Designing a minibinder against a Lysobacter thioredoxin

The target is a thiol-disulfide isomerase or thioredoxin from Lysobacter.

Target sequence: MRRLTALAGLALALAGAGAFAQPPVPAAAPATAPPARSASAAPALGDAAPEFLGLDRRGRPVKVSDYRGKPVVISFWAGWCAPCRRELPMLSTLQRSVGREHLQVIAVNLNEPQRDYDAFLRLNPGLDLDFIRDPGSAARYYGVRTVPNLFVVDRDGKLVQIHRGYSPEKIEQFVRELAPLLPPHAARKPGE

Starting binder sequence: MKNLSPERREYVEIQGEYFKFLLFLQKKFPDNKRPIDVYEEIKPKLTEEEYEYLIKKYGHLAQ

Predicted structure:
Amino acid sequence: MRRLTALAGLALALAGAGAFAQPPVPAAAPATAPPARSASAAPALGDAAPEFLGLDRRGRPVKVSDYRGKPVVISFWAGWCAPCRRELPMLSTLQRSVGREHLQVIAVNLNEPQRDYDAFLRLNPGLDLDFIRDPGSAARYYGVRTVPNLFVVDRDGKLVQIHRGYSPEKIEQFVRELAPLLPPHAARKPGE
Amino acid sequence: MKNLSPERREYVEIQGEYFKFLLFLQKKFPDNKRPIDVYEEIKPKLTEEEYEYLIKKYGHLAQ
């Protein structure tokens, strides 16, 4: 439990395969980012969702508009956040169950040091989610103050749900509210 | 089960929450083209005693 004994089995074997080849994430955020005016006003339901979500592992920007035609679930999280660590596997399984043709779940890391973020991914290779790292601006645009914080964007790019905090009841309610945004085949009732 | 460290007990509780959620998903998305074997997701993470405890606690929620 102490040292790296809990890590020994799986994470070390996979950690070296792809991450080493990727260049460092650029640190240079534009100083003239668009209007801070909206920083004090979290987006409201029905608004167009803030576009920028962060950078992927290859340093490419990830934007809400990349996913038009299907709902997007945006999960802001941090590795120090115990409720986030409970929620992420559930979101991963949801993503697998529904499939990326019908739903995109994006896990946005809340500006943790790169080393800690990378370590989390190496320790959790089974999480079937699109992980990106927010250097801070996406959280500001979304008005995120605490984690976990989920945002649901509909197929047209509109923010339609905001969920704060985690409990077993909240994650089930989240799925119930998400289901009507999915095709009927993905959420068909249990009937024989 | 009675002799678990606080840390291990918490881990088992977390796996139980996950197991319950997997059963909920299975009911919510029954025509899933990517079926998840709920028991195979949980069993390798637990001792036999811990696994049987969770099955006893939540198994009635299965279809």

Every structure and outcome described here is a computed prediction, not an experimental measurement.

The first mutant changes the binder's glutamate 13 to aspartate, glutamine 26 to arginine and lysine 28 to glutamate. Its predicted affinity exceeds that of the starting design. Positions 13 and 26 have no steady target contact before or after. Binder Lys28 grazes target Val175 and Ala179, whereas Glu28 grazes target Arg176. An acid may suit that positive neighbor better, but such faint contacts explain little. With all three mutations, this becomes the working design.

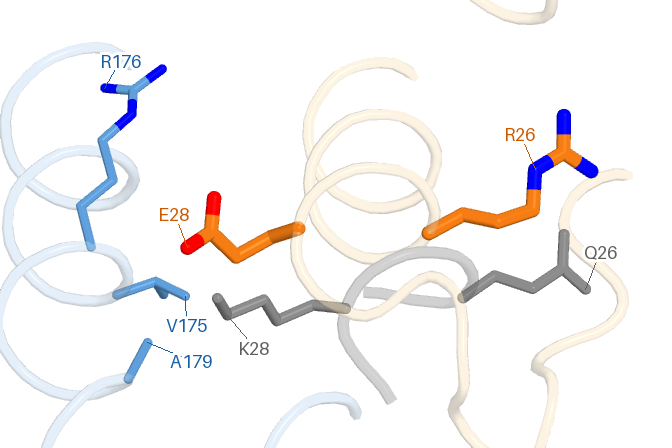
Lysine 28 to glutamate and glutamine 26 to arginine, with old side chains gray, new ones orange, and target Val175, Arg176 and Ala179 blue. Throughout, dashed lines are the polar contacts of just the one model drawn; the discussion ignores those that don't recur across predictions.

Upon mutation of glutamate 17 to lysine, the complex is predicted to form far less readily. On the binder's first helix, Glu17 makes a salt bridge with target Arg86, hydrogen-bonds to Tyr166 and rests against Pro168. Lysine only brushes target Met90, and the binder shifts. Repulsion from Arg86 is a likely cause, and glutamate stays.

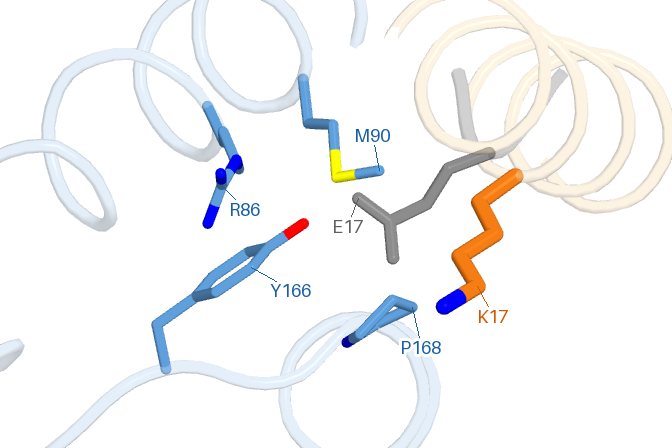
Glutamate 17 to lysine, with target Arg86, Met90, Tyr166 and Pro168.

The tyrosine 18 to isoleucine mutant has a higher estimated affinity than the working design. The tyrosine lies against target Pro89 and Met90 and hydrogen-bonds to Thr93; isoleucine keeps only Met90. However, the binder moves, so that its Glu10 pairs with target Arg85, its Ile14 reaches Pro89 and its Glu17 reaches Met90. The smaller hydrophobic side chain may let the helix settle better, outweighing some lost contacts with target Thr93 and Ser97. Isoleucine is carried forward.

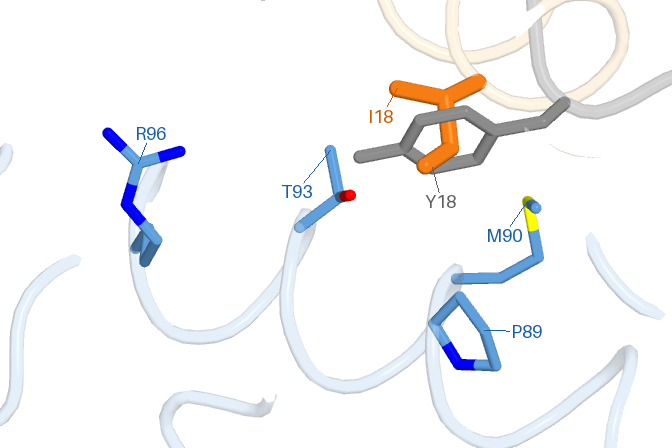
Tyrosine 18 to isoleucine, with target Pro89, Met90, Thr93 and Arg96.

The predicted affinity conferred by isoleucine 18 to glycine, proline 35 to tryptophan and isoleucine 36 to alanine trails far behind that of the working design. Glycine nearly loses target Met90. In the binder's loop, Trp35 gains target Ser97, but Ala36 gives up Arg96 and Ser97. Removing two branched side chains probably costs packing, and glycine may also loosen the helix. None is kept.

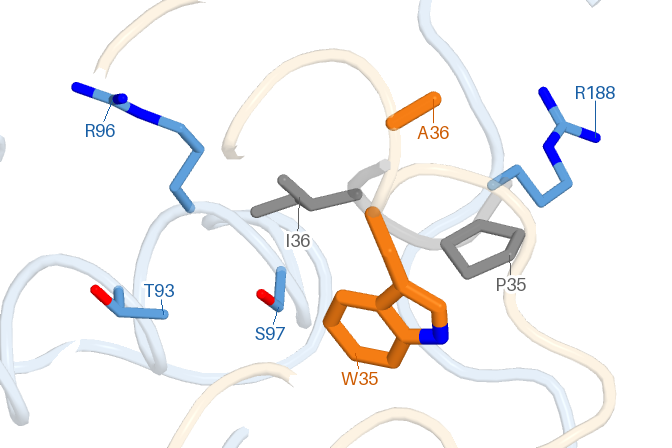
Isoleucine 36 to alanine and proline 35 to tryptophan, with target Thr93, Arg96, Ser97 and Arg188.

With aspartate 13 to leucine, phenylalanine 24 to tyrosine and glutamate 41 to alanine, the modelled complex forms far less readily. The binder adopts a different pose, in which position 24 leaves target Glu172, Val175 and Arg176 for Thr93. Position 41, on the binder's second helix, loses its salt bridge to target Arg96, and position 13 its faint touch on Arg86. Any of these could contribute, and the working design stands.

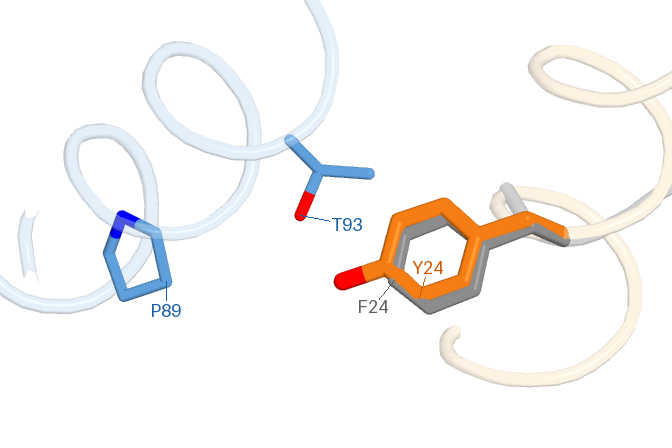
Phenylalanine 24 to tyrosine, with target Pro89 and Thr93 and the old binder laid onto the new pose.

Affinity is estimated to be far lower for the mutant with glutamate 17 to threonine, glutamate 28 to aspartate and aspartate 31 to arginine. No reliable pose emerges, so we can read only the old contacts. Binder Glu17 pairs with target Arg86, Glu28 leans on Arg176, and Asp31 grazes Pro184 and His185. Losing the acid at 17 is a plausible cause, though it is not isolated. All three are discarded.

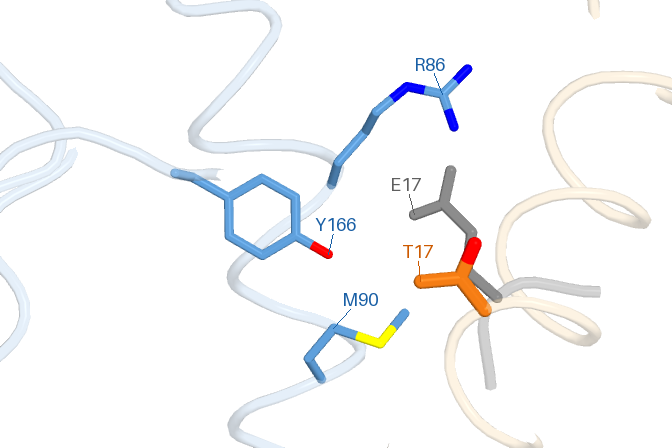
Glutamate 17 to threonine, laid onto the earlier pose, with target Arg86, Met90 and Tyr166.

The affinity computed for glutamate 10 to lysine falls far below that of the working design. The salt bridge with target Arg85 disappears, and lysine merely skims target His102. As the pose shifts, binder Ile14 loses target Arg86 and Pro89. The acid apparently anchors this end of the helix beside the arginines, and it is retained.

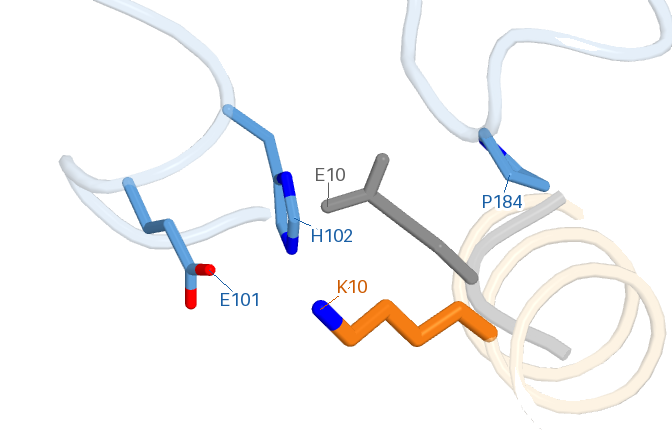
Glutamate 10 to lysine, with target Glu101, His102 and Pro184 and the old binder laid onto the new pose.

Upon mutation of phenylalanine 24 to glutamate, the complex is expected to form far less readily. The ring covers target Val175 and lies against Glu172 and Arg176, while the mutant has no dependable pose. Glutamate presumably covers the valine poorly and brings like charge near Glu172. Phenylalanine stays.

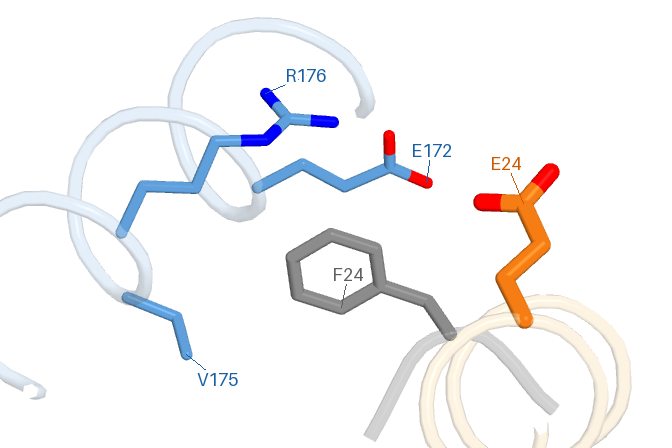
Phenylalanine 24 to glutamate, laid onto the earlier pose, with target Glu172, Val175 and Arg176.

The mutant with glutamate 17 to aspartate, leucine 25 to phenylalanine and valine 38 to glycine has a higher estimated affinity than the working design. Asp17 keeps the salt bridge to target Arg86 and trades Met90 for Ile171 and a hydrogen bond to Tyr166. Position 25 moves from target Leu94 and Val175 to Ser97 and Val98, while position 38 has no steady contact either way. Binder Asp13 now rests on target Arg86, and binder Lys20 hydrogen-bonds to the backbone of target Pro168. The shorter acid may draw the helix closer, but credit cannot be divided. This becomes the working design.

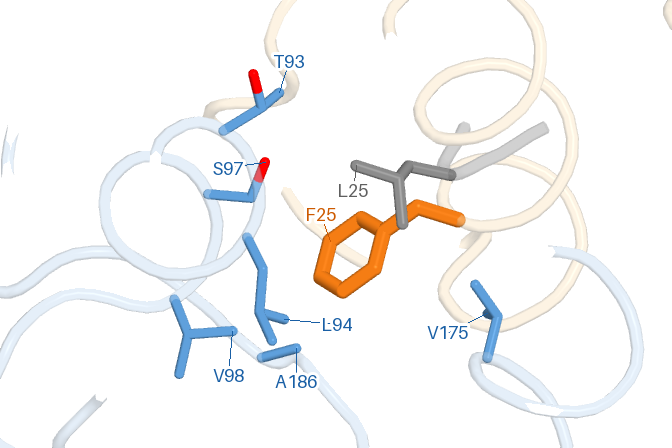
Leucine 25 to phenylalanine, with target Thr93, Leu94, Ser97, Val98, Val175 and Ala186.

Together, glutamate 10 to methionine, lysine 20 to alanine and glutamate 28 to aspartate confer a predicted affinity far below that of the working design. The binder shifts, and all three positions lose their hold on the target: 10 on Arg85, 20 on Pro168, and 28 on Val175, Arg176 and Ala179. Methionine and alanine cannot make the old polar bonds, and aspartate may be too short. The mutant is set aside.

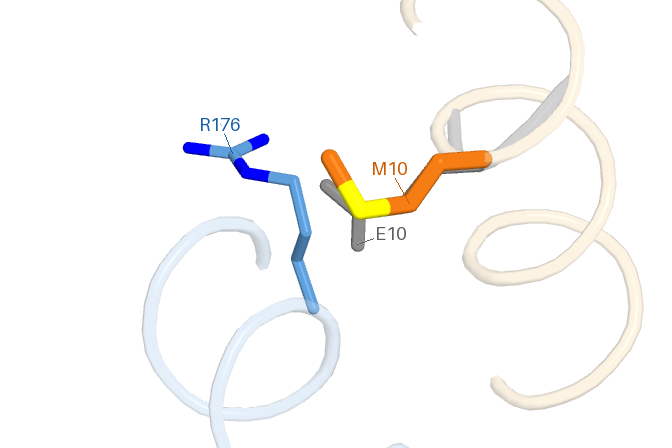
Glutamate 10 to methionine, with target Arg176 and the old binder laid onto the new pose.

After aspartate 13 to glutamate, isoleucine 18 to tyrosine and arginine 34 to asparagine, the modelled complex forms far less readily. Glu13 still pairs with target Arg86, Tyr18 hydrogen-bonds to Thr93, and Asn34 bonds to the backbone of Ser97. Yet the pose shifts, and binder Asp17 loses target Tyr166 and Ile171. New hydrogen bonds need not pay for a displaced helix, and the result fits the earlier preference for isoleucine over tyrosine. None is kept.

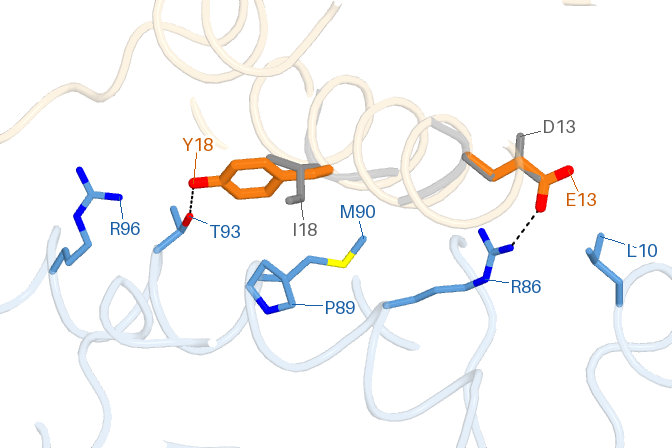
Isoleucine 18 to tyrosine and aspartate 13 to glutamate, with target Arg86, Pro89, Met90 and Thr93 and the old binder laid onto the new pose.

The mutant with phenylalanine 25 to glutamine, phenylalanine 29 to histidine and arginine 34 to alanine has a far lower estimated affinity. Position 25 loses target Ser97 and Val98. In the binder's loop, Phe29 sits against target Ala179, Leu182 and Ala186, but histidine only grazes the first two. Position 34 is marginal either way, and the pose shifts. Polar side chains seem ill suited to this largely hydrophobic surface, so the working design stands.

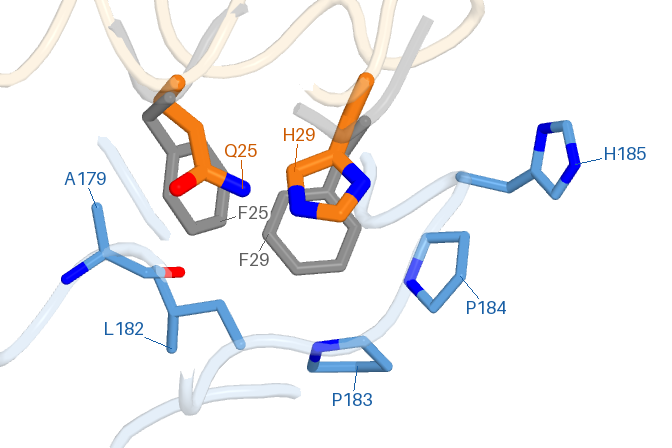
Phenylalanine 29 to histidine and phenylalanine 25 to glutamine, with target Ala179, Leu182, Pro183, Pro184 and His185 and the old binder laid onto the new pose.

The predicted affinity conferred by phenylalanine 21 to methionine, aspartate 31 to alanine and glutamate 41 to aspartate trails that of the working design. Methionine keeps the ring's contacts with target Met90, Thr93, Leu94 and Ile171 but misses Val175. Position 31 remains peripheral. Asp41 loses target Arg96, perhaps for lack of reach, and binder Glu10 loses target Arg85. Reduced packing and lost salt bridges may both matter, and the mutations are dropped.

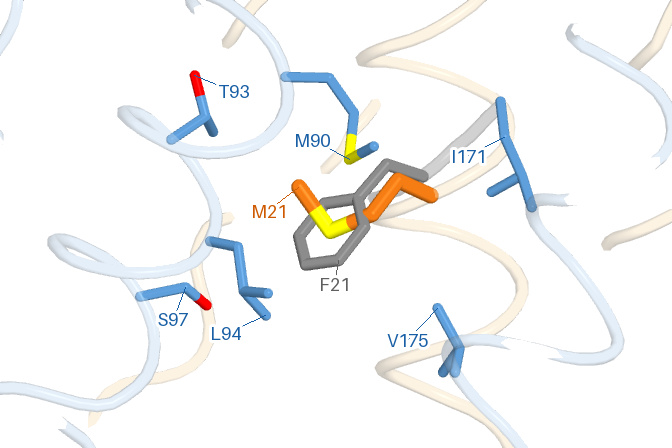
Phenylalanine 21 to methionine, with target Met90, Thr93, Leu94, Ser97, Ile171 and Val175.

With aspartate 13 to tryptophan, isoleucine 14 to phenylalanine and lysine 20 to isoleucine, the complex is predicted to form far less readily. Trp13 lies against target Arg86 without the salt bridge, Phe14 adds Arg85 to Arg86 and Pro89, and Ile20 swaps the Pro168 hydrogen bond for contact with Ile171. Extra hydrophobic bulk apparently fails to replace the polar bonds. The working design is unchanged.

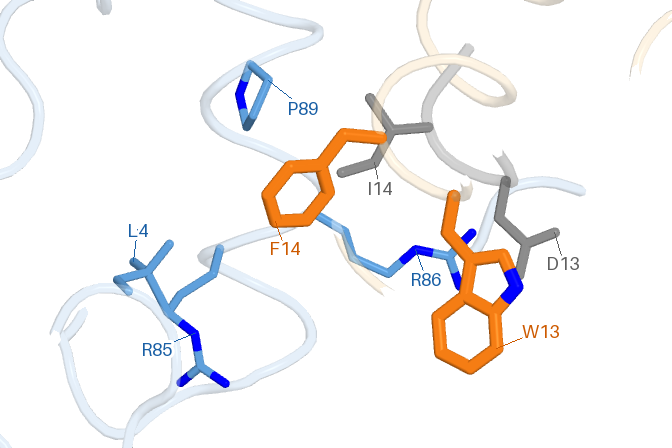
Isoleucine 14 to phenylalanine and aspartate 13 to tryptophan, with target Arg85, Arg86 and Pro89.

Estimated affinity is lower for the mutant with lysine 20 to tryptophan, phenylalanine 29 to tryptophan and arginine 34 to aspartate. Trp20 meets target Met90, Ile171 and Glu172 but gives up the Pro168 bond. Trp29 keeps target Leu182 and trades Ala179 and Ala186 for Val98 and a hydrogen bond to the Pro183 backbone. Asp34 has no steady contact. Binder Asp17 again loses target Tyr166 and Ile171, suggesting that the larger rings disturb the fit. None is adopted.

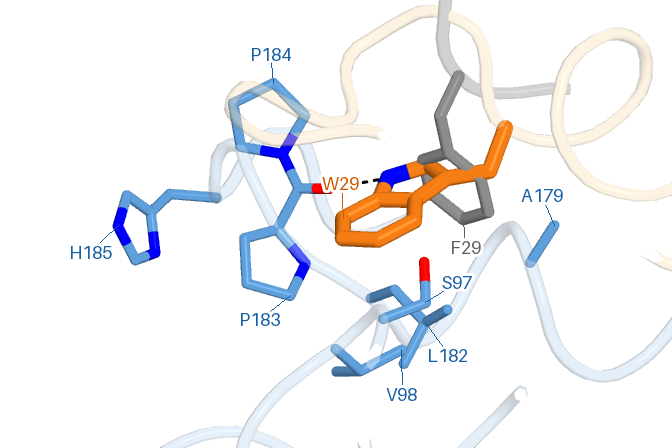
Phenylalanine 29 to tryptophan, with target Val98, Ala179, Leu182 and Pro183.

The affinity predicted for glutamate 10 to leucine, glutamate 28 to aspartate and arginine 34 to glutamine falls far short of the working design's. Leucine loses target Arg85, Asp28 only brushes Val175, Arg176 and Ala179, and position 34 stays marginal as the binder shifts. This again suggests a need for charge at 10 and reach at 28, and the mutant is discarded.

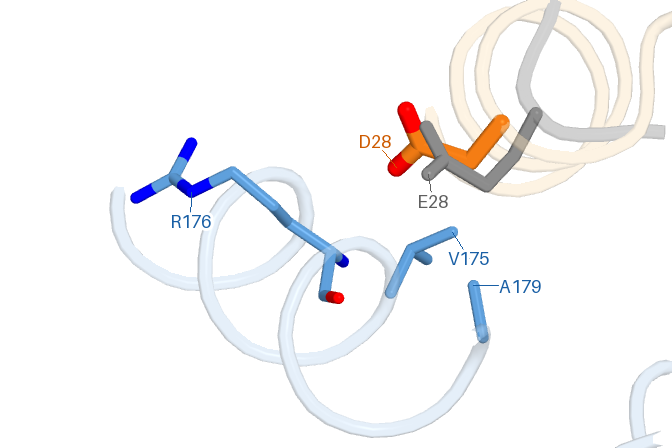
Glutamate 28 to aspartate, with target Val175, Arg176 and Ala179.

The best design overall is therefore the working design, which carries Asp13, Asp17, Ile18, Phe25, Arg26, Glu28 and Gly38. Its modelled interface is confident, and it is predicted to bind far better than the start.

Final binder sequence: MKNLSPERREYVDIQGDIFKFLLFFRKEFPDNKRPIDGYEEIKPKLTEEEYEYLIKKYGHLAQ

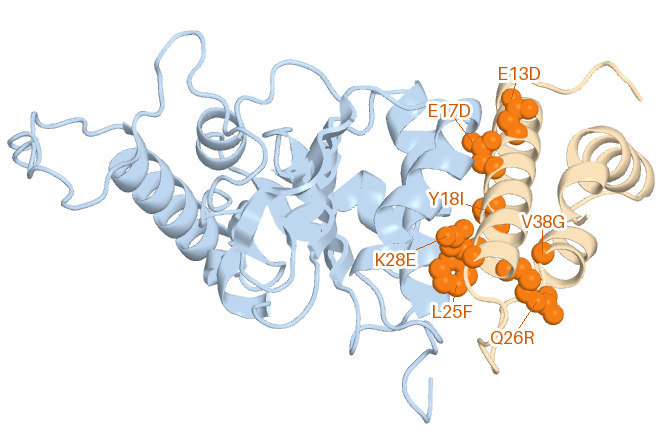
The final complex, with the target pale blue, the binder pale orange and side chains that differ from the start as orange spheres.

Against this target, the predictions favor acids facing its arginines: binder Glu10 for Arg85, Asp13 and Asp17 for Arg86, and Glu41 for Arg96. Binder Asp17 and Lys20 add hydrogen bonds to target Tyr166 and Pro168, while Glu28 reaches Val175, Arg176 and Ala179. They also favor a hydrophobic face, with isoleucines at binder positions 14 and 18 over target Pro89 and phenylalanines at 21, 24, 25 and 29 covering the surface from target Met90, Ile171 and Val175 to Val98 and Leu182.

Single mutations argue against lysine at binder positions 10 and 17, tyrosine at 18 and glutamate at 24. Less certainly, since the mutations come in groups, the predictions disfavor shortening the acids at 28 and 41, making 25 and 29 polar, and trading the polar bonds at 13 and 20 for bulk.